A minibinder for a family 2 glycosyl hydrolase sugar-binding domain

The target is the sugar-binding domain of a family 2 glycosyl hydrolase from Planctomycetia. Its site combines strands and loops, with arginines scattered among small and nonpolar residues. The binder is a 94-residue miniprotein. All structures here are computed, and each change in binding is a model's prediction for that interface, not a measurement.

Target sequence: MSEHPIRLRAAWEGSDPEDPSSPPFRVSLPADWRAFPWPSGRPPRRIRLSRRFGRPPGSGPAAPRARFVLDAAHGVRSIAFNGEPLRWREPSPGCLRAELPELAARNEIVVEIELPPAPASAWGEAAIVFGDPPATGGRDD

Starting binder sequence: MTEEEIKEEVAFALYENFWELKPTPDIPIEDYDDANQEVTSVSISSPEPGKLVAEARMKLKPSGRLVTVRLTFDEKDGKLTYESIKLLSVEKLQ

The predicted pose of the binder on its target:
């Protein structure tokens, strides 16, 4: 079985975890955080990003587990899945991989990031990947 | 909220919740990749106070399909809260 990536570009909800009074915002990934129309005129120091997603049909308990993949994503401080901390690896800078527990009918990934001083114009290539990983020759770390 | 803001809310909810639709043989797993999805229209109605119903059409590029879905929201204090999504139809595009 080959890998089946399902990209998560639209429908990210963002917030400033250090300012609960600020309203949440919406963004598509990859994002240009410098060009984003921040009310203050500047990006916040930290951003909390949330993306809800479901379980595709035919992916019940017998199906292979899924992985969360996030590329071009510098400054990630934490990832949570359905409210629980998610263990993740960073085989190369800005490239994150995490095995997901069994998916529910409705799921949520939450990523908290600390923005670098000059963030790239295309931050975050996110996907849920189903299927077996490639043979050992294609594996990072 | 303006009509444009409401349509943006509906499109956001559609992308977020499309995963809840049960596929037919005509909607393969690759159609759930939202890089392959394009919302093409949204129409809105308010059947009663506190409710908003939207019909949205979305193109699924790999399969060449156009889906029509209904989304329902609770409306309170100028804010919409997603309630449900239902597949209404699937059409082939030529």

The binder's first helix supplies Glu9, Glu16 and Glu20, which form salt bridges with target Arg26, Arg52 and Arg106, respectively. On the same helix, Phe12 and Tyr15 lie near target Ala10 and Ala11, while Trp19 rests against target Ile6 and the stretch from Phe53 to Pro56. The binder loop that follows reaches target Pro56 and Pro57, then runs along target Arg7 to Ala10. Each step mutates the running best, initially the starting design, and is compared with it.

Step 1. F12K/E16S is predicted to impair binding severely. In the starting helix, Phe12 lies against target Ala11, Trp12 and Arg26, and Glu16 pairs with target Arg52. The variant cannot be placed reliably, so its contacts are unknown. Adding a positive charge and removing a negative one plausibly suits this arginine-rich surface poorly, though the two effects cannot be separated.

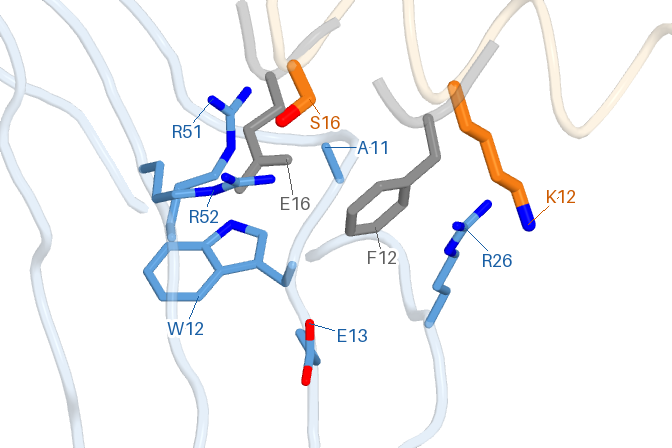
F12K/E16S near target Ala11, Trp12, Arg26 and Arg52, with old side chains in gray, new ones in orange and target residues in blue. Dashes in these pictures mark polar contacts in a single prediction; a bond that most other predictions lack is treated as absent in the text.

Step 2. With F12R/A35V, predicted binding is reduced. Arginine replaces the helix's aromatic ring beside target Arg26, and a branched valine replaces the loop alanine that touches target Arg7 and Arg9. Again the model settles on no dependable arrangement. Charge repulsion and crowding are both possible causes.

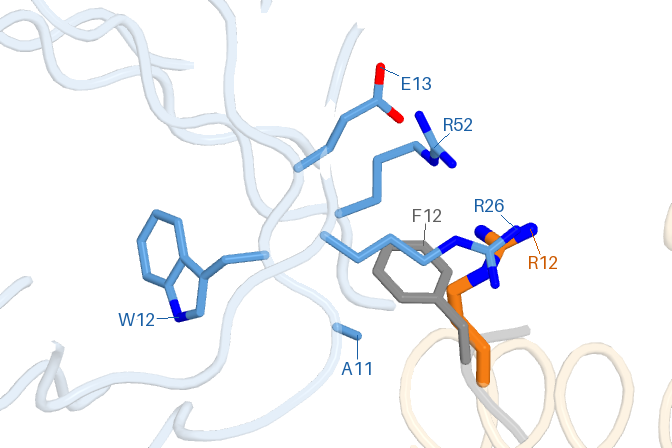
F12R with target Ala11, Trp12, Arg26 and Arg52.

Step 3. Y32L underperforms in silico. The binder's loop residue Tyr32 rests on target Pro57, whereas leucine contacts target Ile6 instead. The helix also loses contacts with target Trp12, Arg55 and Arg106. Aromatic rings stack well on proline, so the tyrosine may help seat the binder in a way leucine does not.

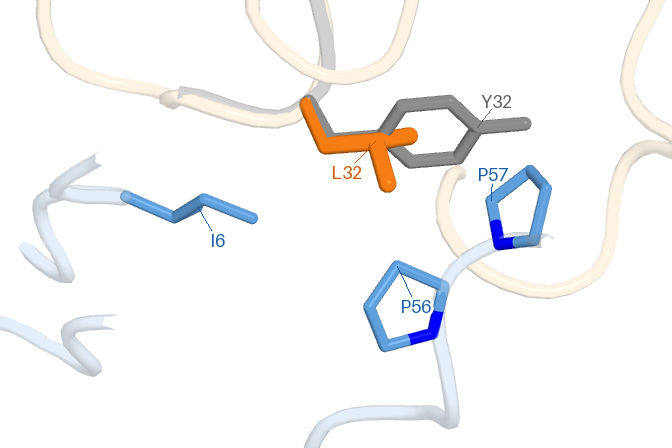
Y32L with target Ile6, Pro56 and Pro57.

Step 4. F12R on its own is predicted to diminish binding. The new arginine still touches target Arg26 but gives up the contacts phenylalanine makes with target Ala11 and Trp12. Placing one positive side chain beside another is a likely liability. This mutation could therefore account for the loss in step 2 without any help from A35V.

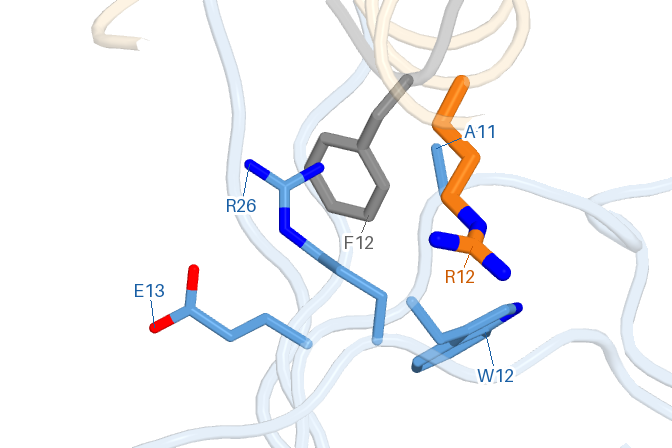
F12R beside target Ala11, Trp12 and Arg26.

Step 5. Predicted binding is reduced by E9W. The mutation removes the salt bridge from binder Glu9 to target Arg26, and the resulting complex is too uncertain to read. Tryptophan can stack against arginine in principle, but here it appears to be a poor substitute for an opposite charge.

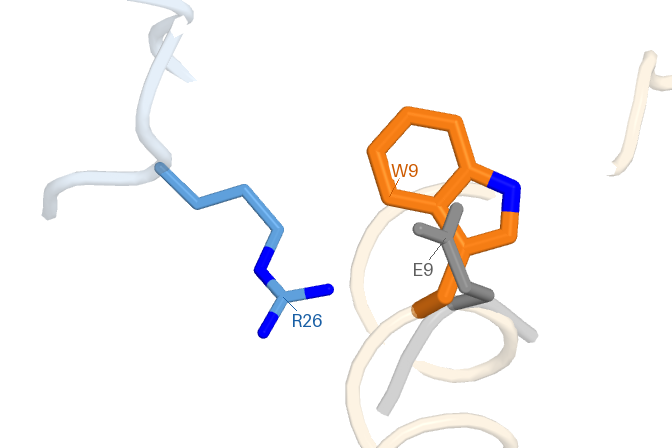
E9W beside target Arg26.

Step 6. F12E/P23Y is predicted to impair binding. Glutamate replaces the ring that covers target Ala11, Trp12 and Arg26, while tyrosine replaces a binder loop proline that touches target Pro57. No trustworthy binding mode emerges. An acid near Arg26 might seem attractive, but any benefit could be masked by lost nonpolar contact or an altered loop shape.

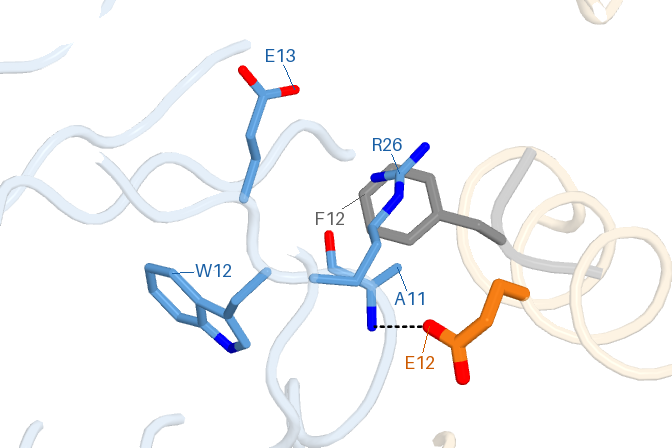
F12E with target Ala11, Trp12 and Arg26.

Step 7. Q94N outperforms the starting design in silico. The binder's last residue makes no persistent contact with the target as either glutamine or asparagine, so the contacts do not explain the gain. Q94N is carried forward in the new running best.

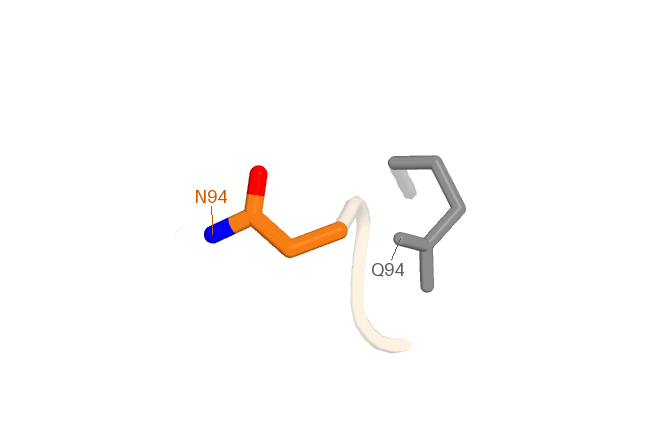
Q94N, with no target residue near enough to be drawn.

Step 8. Y15F/A35D is predicted to diminish binding. In the helix, phenylalanine keeps the contact that Tyr15 makes with target Ala10. In the loop, Asp35 stays against target Arg7 and Arg9 and adds salt bridges to both, while binder Thr24 loses touch with target Pro57. The new ion pairs look favorable, yet they do not yield a better prediction for the pair of mutations.

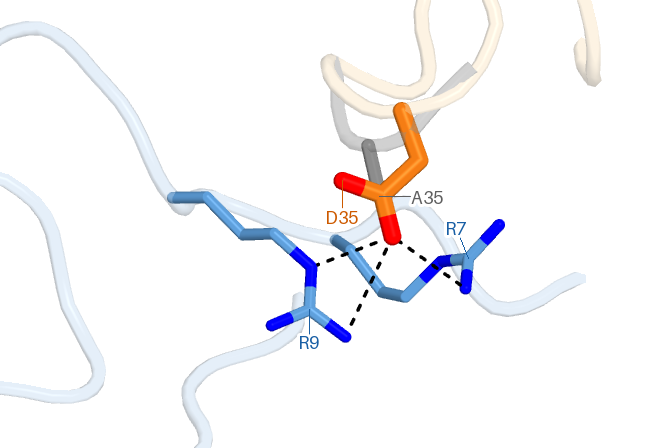
A35D with target Arg7 and Arg9.

Step 9. E9M/A35V underperforms the running best in silico. Methionine only grazes target Arg26, where glutamate forms a salt bridge, and Val35 retains alanine's contacts with target Arg7 and Arg9. Binder Glu20 packs less closely with target Arg106, and the contact from binder Thr24 to target Pro57 disappears. The missing acid is a plausible cause, in line with step 5, though valine may contribute.

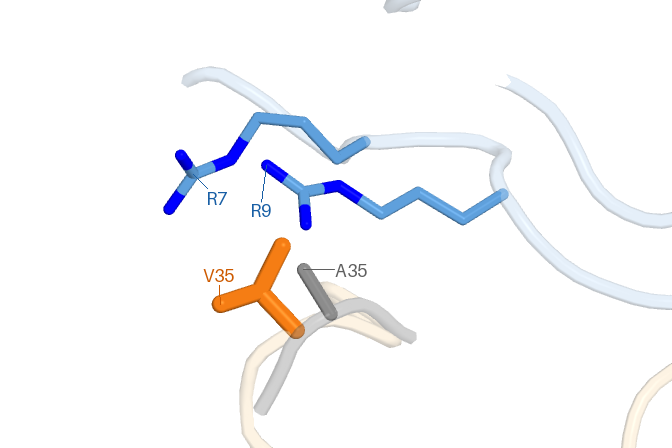
A35V with target Arg7 and Arg9.

Step 10. For F12W/E20Q, predicted binding is reduced. In the running best, Phe12 touches target Ala11 and Arg26, and the larger tryptophan extends this to target Ala10 and Val27. Gln20 holds target Arg106 by a hydrogen bond in place of a salt bridge. Nearby contacts shift, with binder Trp19 gaining target Leu8 and losing target Arg55. The wider footprint may not offset the lost charge pair, or the bulkier ring may itself displace the helix.

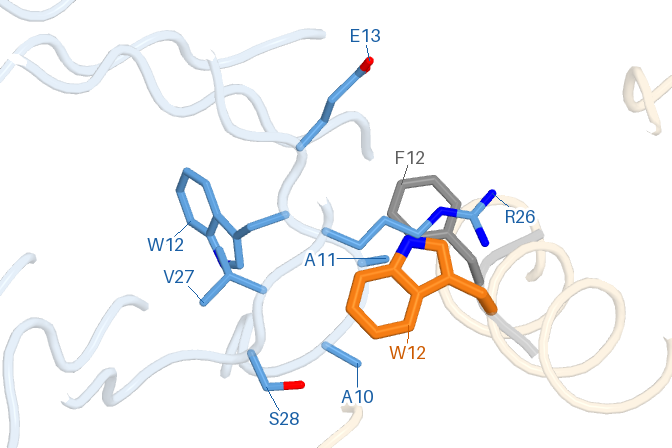
F12W with target Ala10, Ala11, Arg26 and Val27.

Step 11. E9V/F12L is predicted to impair binding. Leucine preserves phenylalanine's contacts with target Ala11 and Arg26, but Val9 makes no lasting contact at all. In the binder loop, Pro23 takes over from Thr24 at target Pro57, and Ile29 leaves target His4. As with tryptophan and methionine, a neutral residue at binder position 9 accompanies a loss, which points toward the salt bridge to Arg26.

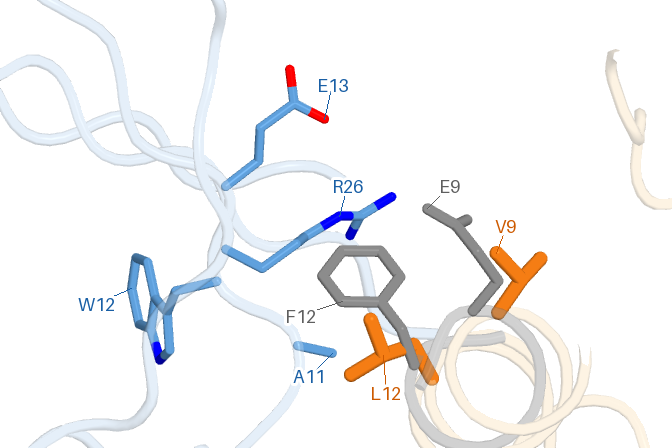
E9V/F12L with target Ala11, Trp12 and Arg26.

Step 12. A35D alone is predicted to diminish binding. As in step 8, aspartate adds salt bridges to target Arg7 and Arg9, which alanine merely touches, and binder Asp34 now also lies against Arg7. The contacts do not account for the loss. One possibility is that another acid next to binder Asp33 and Asp34 costs more in repulsion and lost hydration than its ion pairs return.

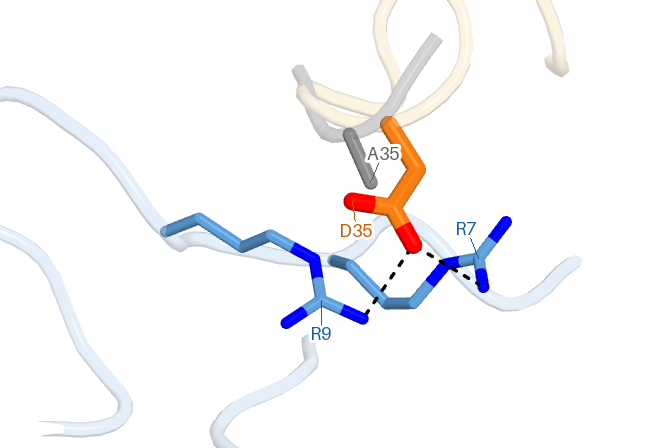
A35D beside target Arg7 and Arg9.

Step 13. Predicted binding falls sharply with Y15L/D34F. Binder Tyr15 normally touches target Ala10. Binder Asp34 is far more connected, pairing backbone to backbone with target Arg7, hydrogen bonding to the backbone of target Arg9 and Ala10, and forming a salt bridge with target Arg51. The variant has no reliable placement. A phenyl ring cannot reproduce the carboxylate's polar interactions, making D34F the likelier cause, although it is not tested alone.

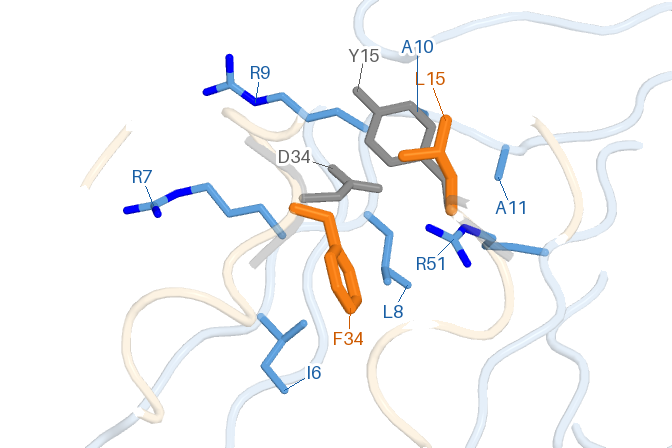
Y15L/D34F with target Arg7, Leu8, Arg9, Ala10 and Arg51.

Step 14. Y15F/I44V is predicted to boost binding. Phe15 keeps the contact with target Ala10, suggesting that the tyrosine hydroxyl is dispensable. Position 44, in the binder's first strand, has no sustained target contact before or after. The contacts do not reveal which mutation helps, but the result fits A35D being the liability in step 8. Both mutations join Q94N in the running best.

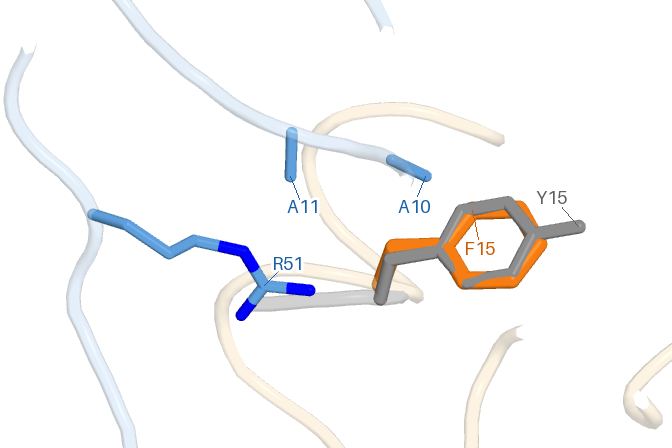
Y15F with target Ala10, Ala11 and Arg51.

Step 15. F12A/K22Q underperforms in silico. Ala12 still touches target Ala11 and Arg26 but loses target Trp12, which phenylalanine reaches in the running best. Binder Glu8 now meets Arg26, and binder Glu16 forms a salt bridge to it. In the loop, Gln22 contacts target Pro57, which Lys22 does not steadily reach, and Thr24 lets go of it. These mixed changes leave the cause of the loss unclear.

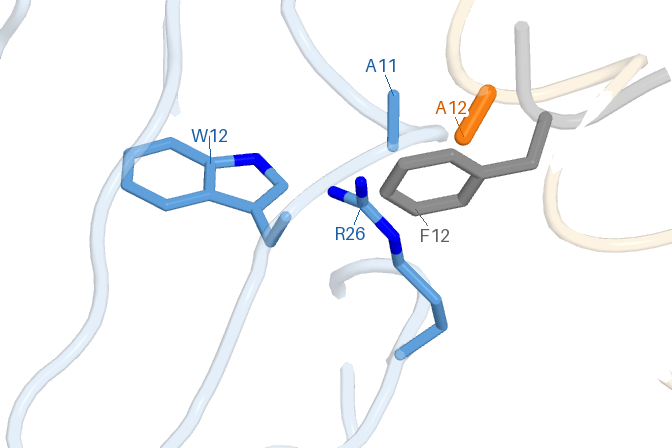
F12A with target Ala11, Trp12 and Arg26.

Step 16. E9K/E20K is predicted to impair binding greatly. Both helix salt bridges become encounters between like charges, with Lys9 near target Arg26 and Lys20 near target Arg106. Binder contacts with target His4, Arg55 and Pro57 are also lost. Repulsion is the natural inference, though the share of each reversal is unknown.

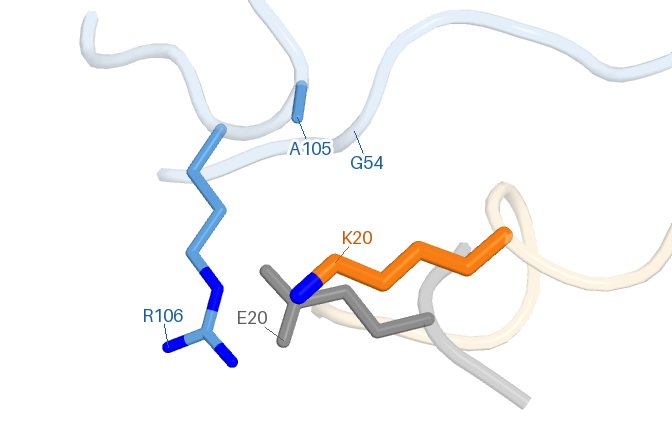
E20K with target Gly54, Ala105 and Arg106.

Step 17. With F12A/E30G, predicted binding is improved. As in step 15, alanine keeps target Ala11 and Arg26 and loses target Trp12, while binder Glu8 and Glu16 engage Arg26. In the loop, Gly30 gives up glutamate's hydrogen bond to target His4 and only brushes target Ile6. Binder Lys22 replaces Thr24 against target Pro57, and Glu20 packs less closely with target Arg106 but keeps its salt bridge. Alanine may open room for acids around Arg26, and glycine may relax the loop. Since F12A also appears in a losing pair, it cannot take the credit alone. Both mutations are kept.

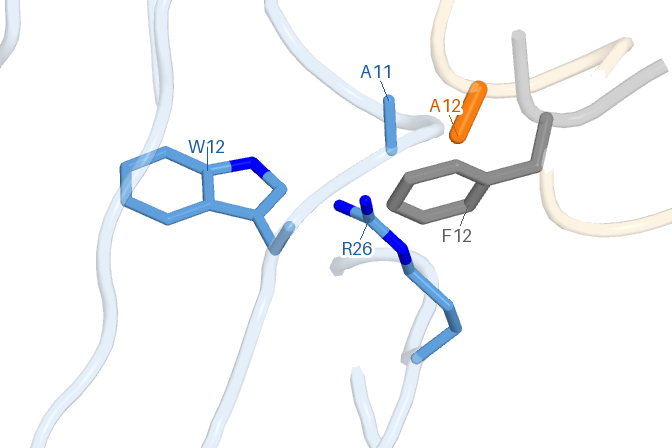
F12A beside target Ala11, Trp12 and Arg26.

The overall best design carries F12A/Y15F/E30G/I44V/Q94N. Its predicted binding is much improved over the start, and its interface is modelled with confidence.

Final binder sequence: MTEEEIKEEVAAALFENFWELKPTPDIPIGDYDDANQEVTSVSVSSPEPGKLVAEARMKLKPSGRLVTVRLTFDEKDGKLTYESIKLLSVEKLN

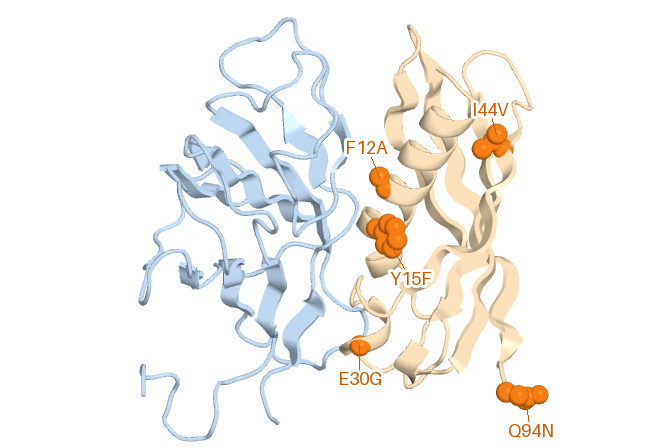
The final complex, with the target in pale blue, the binder in pale orange and side chains that differ from the start as orange spheres.

The predictions favor a binder that meets this target's arginines with well-placed acids. On the helix, these are Glu9 and Glu16 at target Arg26 and Glu20 at target Arg106. In the loop, Asp33 pairs with target Arg7, and Asp34 ties the target backbone and Arg51 together. Nonpolar contact comes from binder Phe15 at target Ala10, Tyr32 at target Pro57, Trp19 across target Ile6 and Phe53 to Pro56, and Ile29 against target His4, Ile6, Pro56 and Phe130. Trp19, Ile29 and Asp33 are never mutated, so their importance rests on modelled contacts alone.

The predictions also favor keeping alanine at binder position 35, and they accept alanine at position 12 when glycine occupies position 30. They disfavor positive charges facing the target's arginines, replacement of Glu9, leucine in place of Tyr32 and, probably, a bulky hydrophobe in place of Asp34. An extra acid at position 35 is disfavored too, even though it makes new salt bridges.